# Fitting a nanobody to an LprI-domain protein

The target is a lysozyme inhibitor LprI N-terminal domain-containing protein from Methyloceanibacter methanicus, possibly just one domain of it: MLIVAWLLSLSVLSANADPEDGPDRLEAANKVIKKKSEELRTRCLENPDIYLPSDAPDYLQGELYERFCWCYGVNSARMGMAELIRKGADGVKSVRTADRYAHAKCYQQAVELGKQQ

The starting binder is a 125-residue nanobody: DVQLVESGGGLVNPGGSLRLSCAASGRTSSIYVMGWFRQAPGKEREFVVAIYNRGSTIDAVSLEGRFTISRDNAKNTVYLQINSLRPEDTAVYYCASIDNFYNGEEVYEDDIDYWGQGTLVTVSS

The site spans the target's stretch from Pro48 to Ala56, which runs from helix into loop, along with its helical residues Arg43, Tyr72, Arg96, Asp99, Arg100 and His103. Numbering is sequential along each chain, with no antibody scheme. Every swap is in the binder, and each mutant is built on, and compared with, the running best. All structures and outcomes here are computed, and none has been checked by experiment.

## Around the target's Ile50 and Tyr51

The first mutant pairs Tyr52→Leu in CDR2 with Gly104→Val in CDR3. Tyr52 rests on the target's Ile50, while Gly104 grazes its Met1 and Arg43. Predicted binding is much weaker, and no reliable pose emerges. Leucine may cover Ile50 less well than a ring, or valine may cramp the loop.

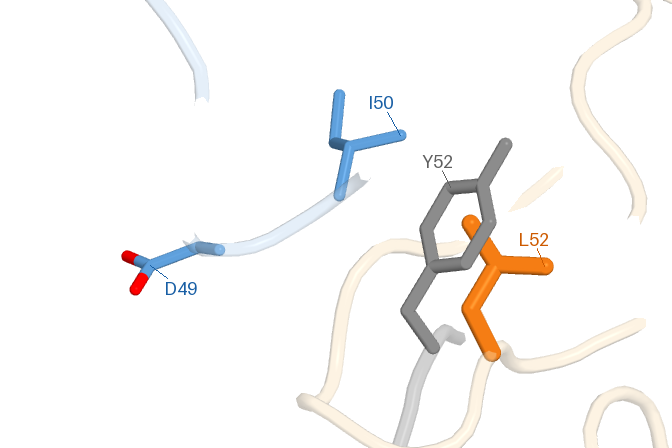
Tyr52→Leu beside target Asp49 and Ile50, with the old side chain gray, the new one orange and target residues blue. Each close-up shows one of several predicted models, with close polar atoms joined by dashes; the text goes by what most predictions agree on, which may be fewer bonds.

Next come Tyr32→Trp in CDR1 and Asn103→Pro in CDR3. Tyr32 hydrogen-bonds to the target's Ile50 backbone and lies against its Pro53; Asn103 hydrogen-bonds to target Met1, Arg43, Tyr51 and Tyr72. The pair is predicted to boost binding and becomes the running best. Trp32 keeps the backbone bond and spreads onto target Tyr51, Leu52 and His103. Pro103 sits against target Tyr51, its backbone bonded to Arg43, while binder Phe101 trades target Ile50 for Tyr72. Broader ring packing and a stiffer loop may outweigh the lost polar bonds, though neither swap is tested alone.

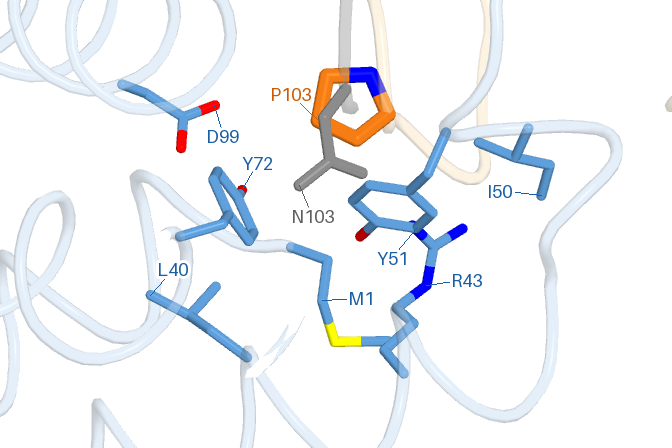
Asn103→Pro among target Arg43, Ile50, Tyr51 and Tyr72.

## The edges at Asp49 and Arg43

Arg54→Met and Ser56→Arg in CDR2 arrive with Phe101→Ile and Asp111→Leu in CDR3. Arg54 forms a salt bridge with target Asp49 and bonds to the Pro53 backbone, while Ser56 skims target Asp49 and Ile50. Phe101 nestles among target Tyr51, Tyr72, Arg100 and His103, and Asp111 pairs with target Arg96. Predicted binding is far weaker, with no dependable model of the complex. Removing charged partners and an aromatic ring together is a plausible cause.

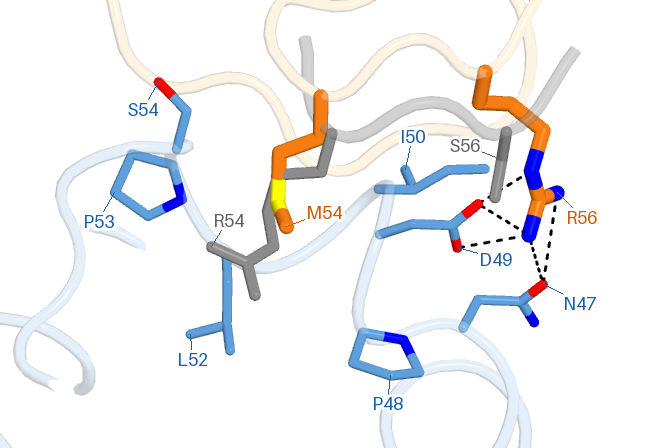
Arg54→Met and Ser56→Arg near target Asp49, Ile50, Pro53 and Ser54.

Another mutant combines Trp32→Phe, Asn53→Asp, Tyr102→Phe and Pro103→Arg. Trp32 and Pro103 both meet target Tyr51, Asn53 leans on target Ser54, and Tyr102 brushes target Ile50 and Arg100. These swaps are predicted to diminish binding sharply. Asp53 gains hydrogen bonds to target Ser54, but Phe32 loses the Ile50 backbone bond and its reach to Tyr51 and His103. Arg103 pairs with target Asp99 at the price of approaching the positive Lys36 and Arg43. Lost packing and repulsion may both contribute.

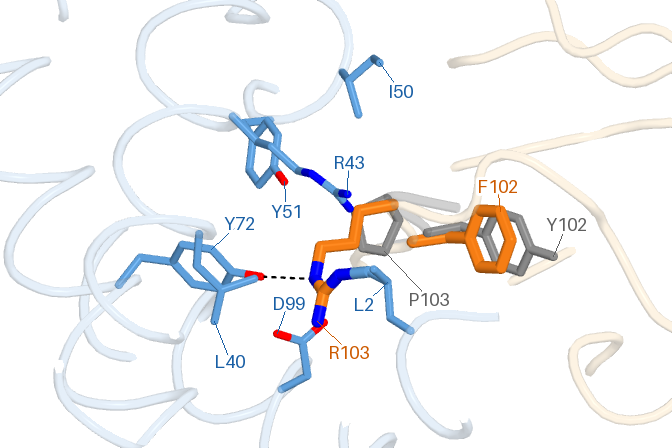
Pro103→Arg and Tyr102→Phe with target Arg43, Tyr51, Tyr72 and Asp99.

Trp32→Tyr, Asn53→His, Arg54→Ala and Ser56→Tyr all alter residues lying along the target's Asp49 to Ser54. Predicted binding is much weaker, and the nanobody finds no convincing placement. Alanine cannot replace arginine's salt bridge or its long packing surface, which may matter more with a smaller ring at 32.

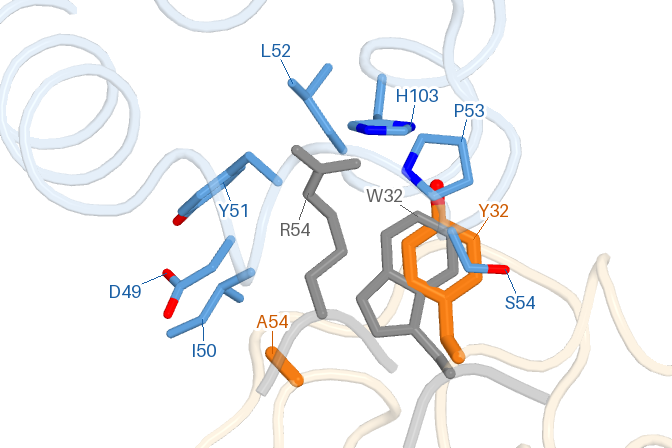
Trp32→Tyr and Arg54→Ala along target Asp49 to Ser54, with His103.

Now Tyr52→Asn and Ser56→Tyr join Gly104→Lys and Glu105→Ala. The first two positions face target Ile50; Gly104 is near target Arg43, with which Glu105 forms a salt bridge. The set is predicted to diminish binding greatly, leaving no trustworthy pose. Asparagine is a poor partner for a greasy isoleucine, and lysine could be repelled by the target's arginine.

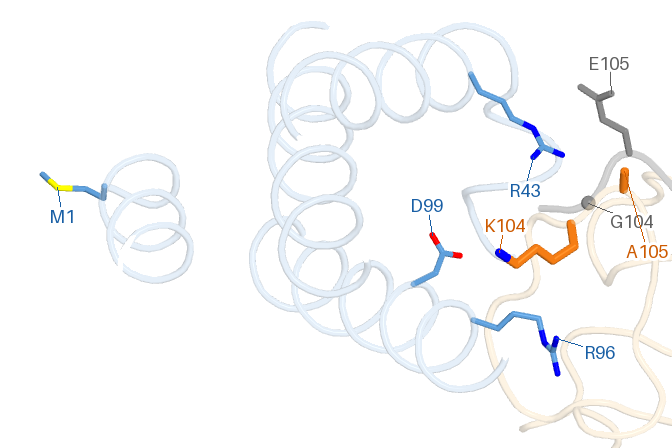
Gly104→Lys and Glu105→Ala near target Met1, Arg43, Arg96 and Asp99.

Tyr52→Phe removes a hydroxyl from the ring on target Ile50, and Pro103→Trp enlarges the residue against target Tyr51. Predicted binding is far weaker. Phe52 still meets Ile50, and Trp103 packs against target Arg43, Ile50 and Tyr51 but lacks the backbone bond to Arg43. The contacts hardly explain so large a drop; losing proline's constraint on the loop is one possibility.

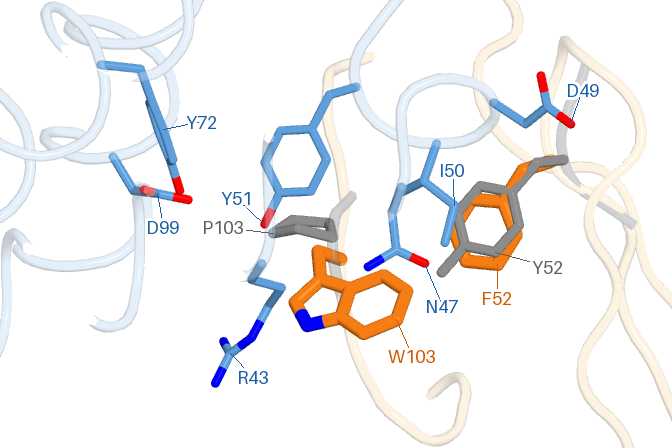
Pro103→Trp and Tyr52→Phe around target Arg43, Ile50 and Tyr51.

The next swaps are Tyr52→Gln, Ser56→Gly, Gly104→Thr and Asp111→Ala. Tyr52 covers target Ile50 and Asp111 pairs with target Arg96, while the other two touch only lightly. Predicted binding is weaker. Gln52 still reaches Ile50, Gly56 and Thr104 make no lasting contact, and binder Asp110 takes over the salt bridge to Arg96. That neighbouring acid may cushion the loss.

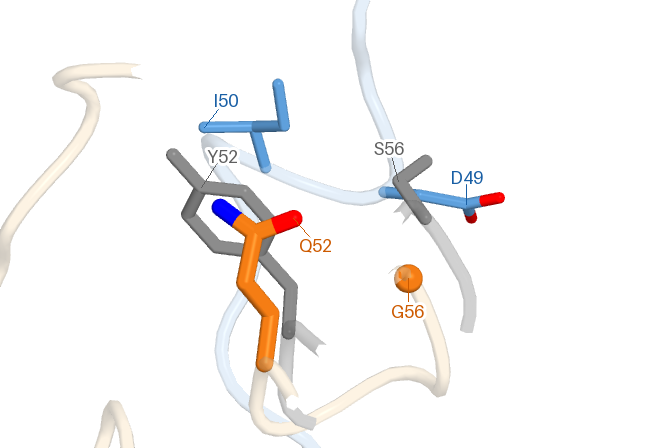
Tyr52→Gln and Ser56→Gly beside target Asp49 and Ile50.

## The Tyr51–His103 pocket and its neighbours

Phe101→Tyr adds a hydroxyl to the ring among target Tyr51, Tyr72, Arg100 and His103. With it come Asn53→Asp, Ser56→Tyr and Gly104→Asp, beside target Ser54, Ile50 and Arg43 respectively. Predicted binding is essentially unchanged, so the running best stays. Tyr101 hydrogen-bonds to target Tyr72 and Asp99, Asp53 bonds to Ser54, Tyr56 covers Ile50, and Asp104 pairs with Arg43. However, binder Pro103 leaves target Tyr51. That loss, or the cost of stripping water from polar groups, may cancel the gains.

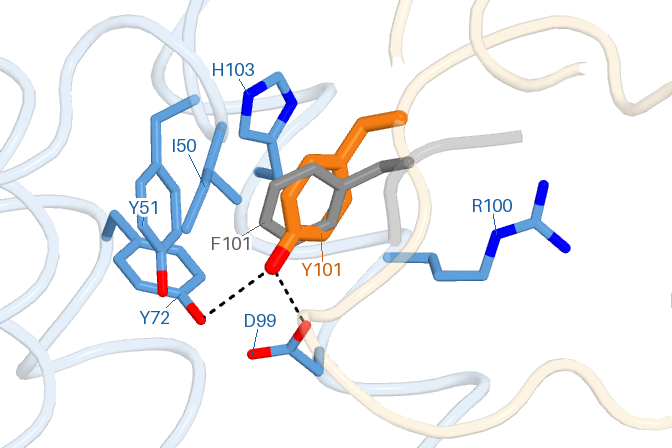
Phe101→Tyr among target Tyr51, Tyr72, Asp99, Arg100 and His103.

Tyr52→Trp, Arg54→Leu, Phe101→Leu and Gly104→Ile change the residues facing target Ile50, Asp49, the Tyr51 pocket and Arg43, in that order. They are predicted to diminish binding severely, and no clear pose forms. Leucine offers neither arginine's charge nor phenylalanine's flat face, so greasiness alone seems insufficient here.

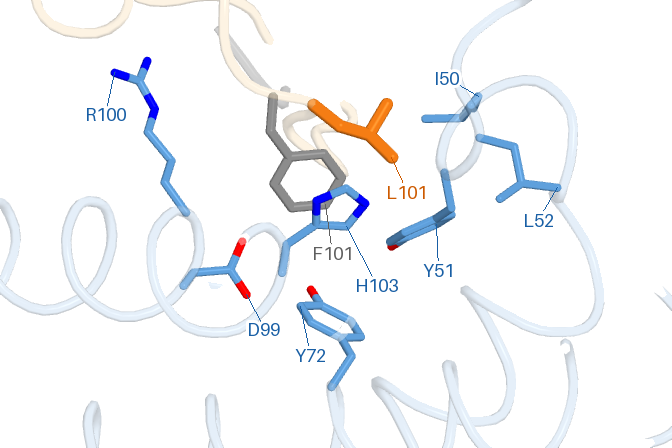
Phe101→Leu with target Tyr51, Tyr72, Arg100 and His103.

Tyr52→Phe, Asn53→Val and Arg54→Phe rework the CDR2 residues on target Ile50, Ser54 and Asp49, while Pro103→Lys replaces a contact with target Tyr51 and Arg43. Predicted binding is much weaker, without a credible docked structure. Target Asp49 would lose its positive partner, and target Arg43 could gain an unwelcome one.

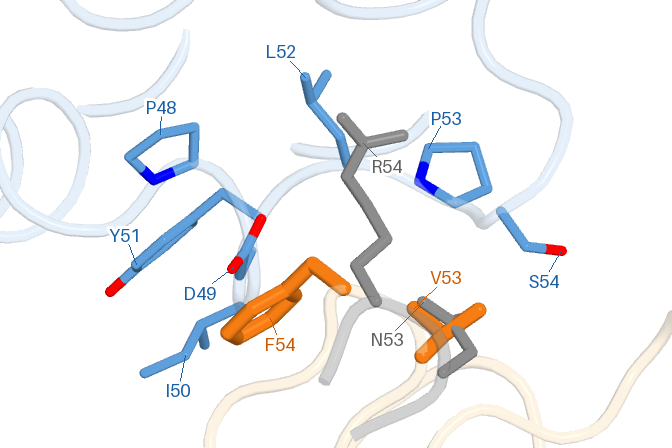
Arg54→Phe and Asn53→Val near target Asp49, Pro53 and Ser54, with the mutant laid onto the earlier design's pose.

Consider Asn53→Gly, Arg54→Asn, Asn100→His and Asp111→Gly. Asn53 touches target Ser54 and Asn100 touches target Arg100; Arg54 and Asp111 form salt bridges with target Asp49 and Arg96. The combination is predicted to diminish binding strongly. Both glycines lose contact, and Asn54 reaches only target Asp49. His100 bonds to target Arg100 and binder Asp110 picks up Arg96, but these probably cannot replace the long arginine's hold on the target loop.

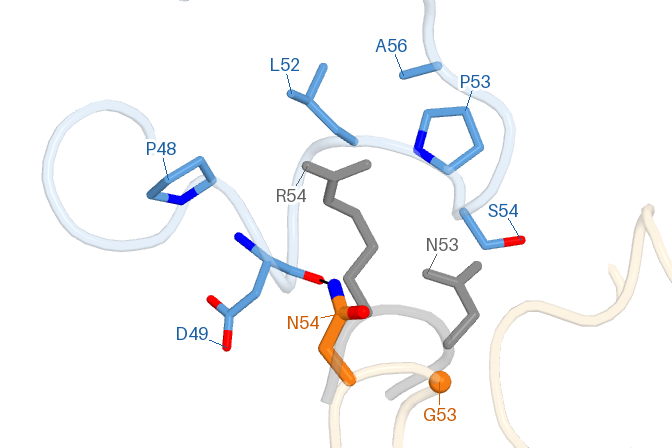
Arg54→Asn and Asn53→Gly along target Asp49, Leu52, Pro53 and Ser54.

Trp32→Phe and Asn53→Asp return, this time with Ile98→Asn and Tyr102→Arg. Trp32 spans target Ile50 to Pro53, Asn53 meets target Ser54, and the other two barely reach target Arg100. Predicted binding is far weaker, and the pose is unresolved. Phenylalanine's smaller ring, which cannot donate a hydrogen bond, is one suspect; a positive charge at 102 is another.

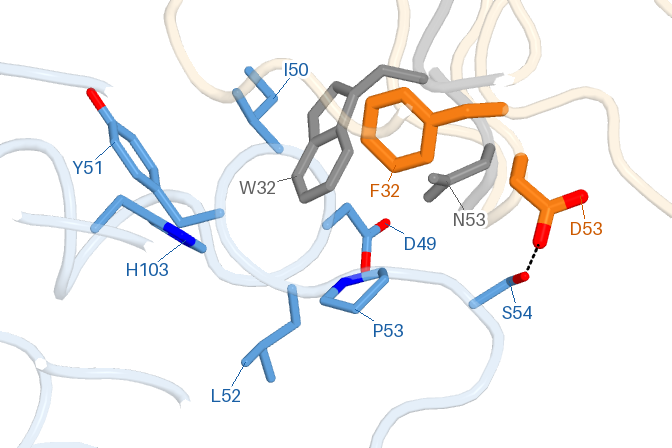
Trp32→Phe and Asn53→Asp near target Ile50, Tyr51, Pro53, Ser54 and His103.

Arg54→Asn, at the salt bridge to target Asp49, is now combined with Asn100→Thr, Phe101→Tyr and Tyr102→Pro, all beside target Arg100. Predicted binding is much weaker, with no settled arrangement. Tyr101 was tolerated in other company, so suspicion falls more on the shortened residue 54 or a reshaped CDR3.

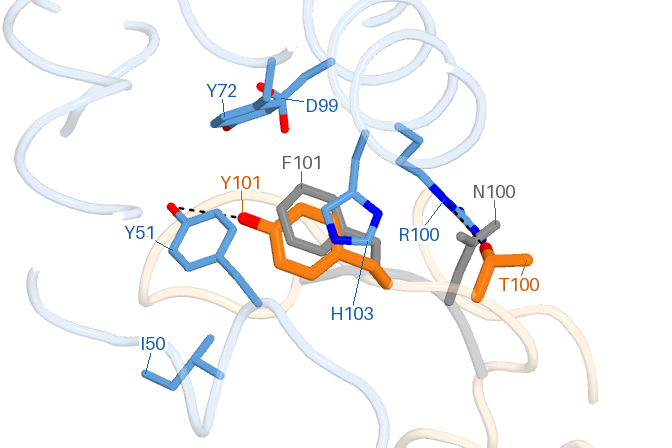
Phe101→Tyr and Asn100→Thr among target Tyr51, Asp99, Arg100 and His103.

Trp32→Tyr and Pro103→Asp replace two residues that share target Tyr51. The pair is predicted to diminish binding. Tyr32 bonds to the target's Ile50 backbone but no longer covers Tyr51, Leu52 or His103. Asp103 pairs with target Arg43 and bonds to Tyr51, while binder Arg54 loses its salt bridge to target Asp49. The new polar contacts apparently fail to make up the difference.

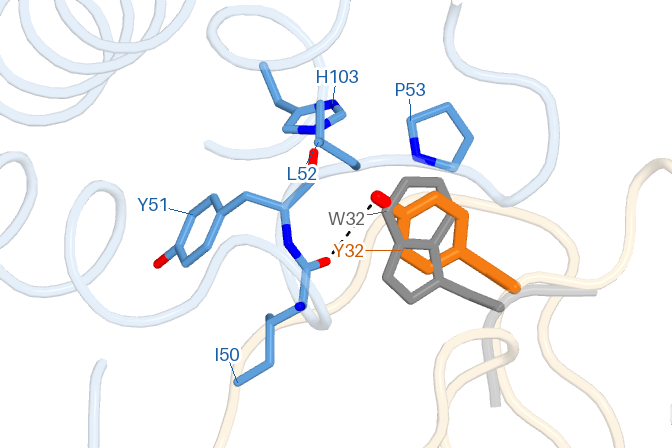
Trp32→Tyr with target Ile50, Tyr51, Leu52, Pro53 and His103.

## The helix bearing Arg96 and Arg100

Asn53→Ser, Asn100→Arg, Glu105→Ser and Glu106→Arg come together. Asn53 touches target Ser54, Asn100 touches target Arg100, Glu105 pairs with target Arg43, and Glu106 has no regular partner. Predicted binding is stronger, and this mutant becomes the running best. Binder Ser56 gains a hydrogen bond to target Asp49, yet the Arg43 salt bridge disappears and the binder's Arg100 sits near the like charges of target Arg96 and Arg100. The contacts do not readily explain the gain, and no single swap can claim it.

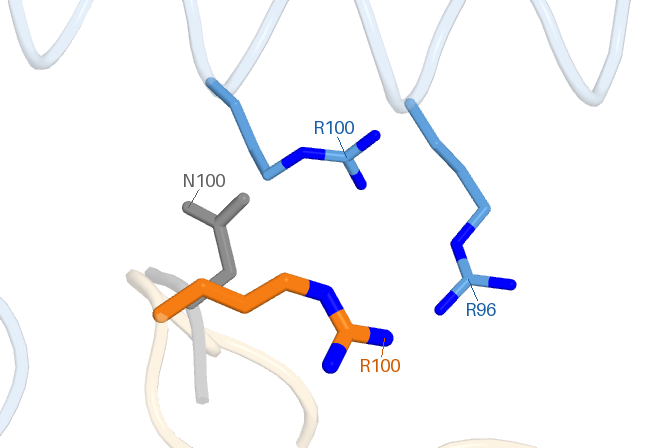
Asn100→Arg beside target Arg96 and Arg100.

On this new background come Ser56→Ala, Arg100→His, Phe101→Arg and Asp111→Trp. The old residues respectively bond to target Asp49, lean on target Arg100, fill the Tyr51 pocket and pair with target Arg96. Predicted binding is far weaker. The pose shifts: Arg101 contacts target His103 and Ala104 but misses Tyr51 and Tyr72, and binder Trp32 also leaves Tyr51. Trp111 packs against the target's arginines, but losing the pocket's ring probably costs more.

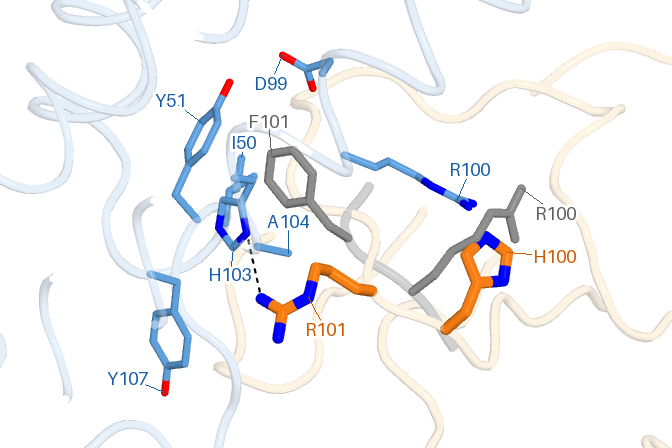
Phe101→Arg and Arg100→His near target Tyr51, Arg100, His103 and Ala104.

Trp32→Lys and Pro103→Gln put flexible polar chains in place of the rings flanking target Tyr51. They are predicted to diminish binding. The nanobody shifts, and Lys32 only grazes target Ser54. Gln103 bonds to target Asp99 and still meets Tyr51, but binder Arg54 loses its bonds to target Asp49 and Pro53. The rings may help hold CDR2 in position.

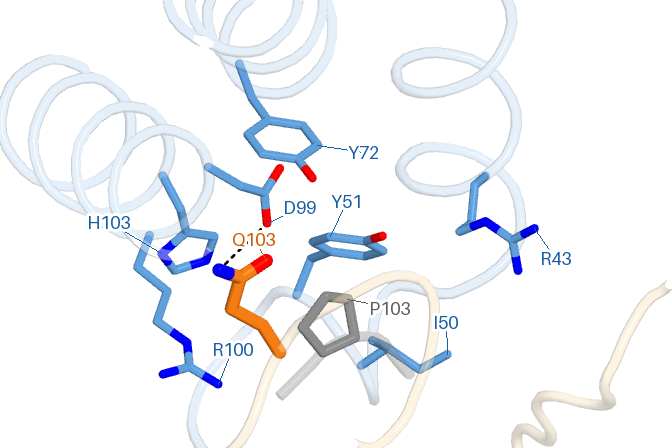
Pro103→Gln among target Arg43, Tyr51, Asp99 and His103.

## What this target wants

The overall best carries Tyr32→Trp, Asn53→Ser, Asn100→Arg, Asn103→Pro, Glu105→Ser and Glu106→Arg. Its modelled interface is confident, and its predicted binding is much stronger than the starting nanobody's.

Its sequence is: DVQLVESGGGLVNPGGSLRLSCAASGRTSSIWVMGWFRQAPGKEREFVVAIYSRGSTIDAVSLEGRFTISRDNAKNTVYLQINSLRPEDTAVYYCASIDRFYPGSRVYEDDIDYWGQGTLVTVSS

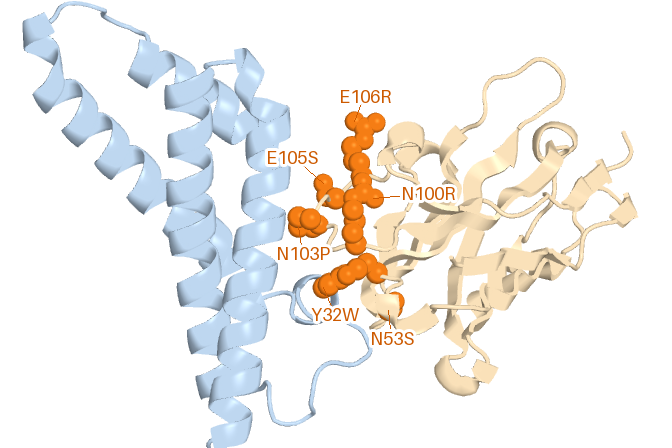
The final complex, with the target pale blue, the binder pale orange and side chains that differ from the start as orange spheres.

The predictions favor rings at the centre: Trp32 across target Ile50 to Pro53 and His103, Tyr52 on target Ile50, Phe101 in the pocket beside target Tyr51 and Tyr72, and a compact Pro103 against that same Tyr51. At the edges they favor complementary partners: a long, positive Arg54 and a hydrogen-bonding Ser56 for target Asp49, and an acidic Asp111 for target Arg96. The salt bridge from binder position 105 appears dispensable, and arginine at binder position 100 is tolerated despite its positive neighbours.

They disfavor shrinking Trp32, replacing Tyr52 or Pro103, neutralizing Arg54 or Asp111, and putting a non-aromatic residue at 101. Because swaps always come in groups, these are patterns rather than isolated effects. Above all, the predictions favor preserving the packing around the target's Ile50 and Tyr51 over trading it for extra polar bonds.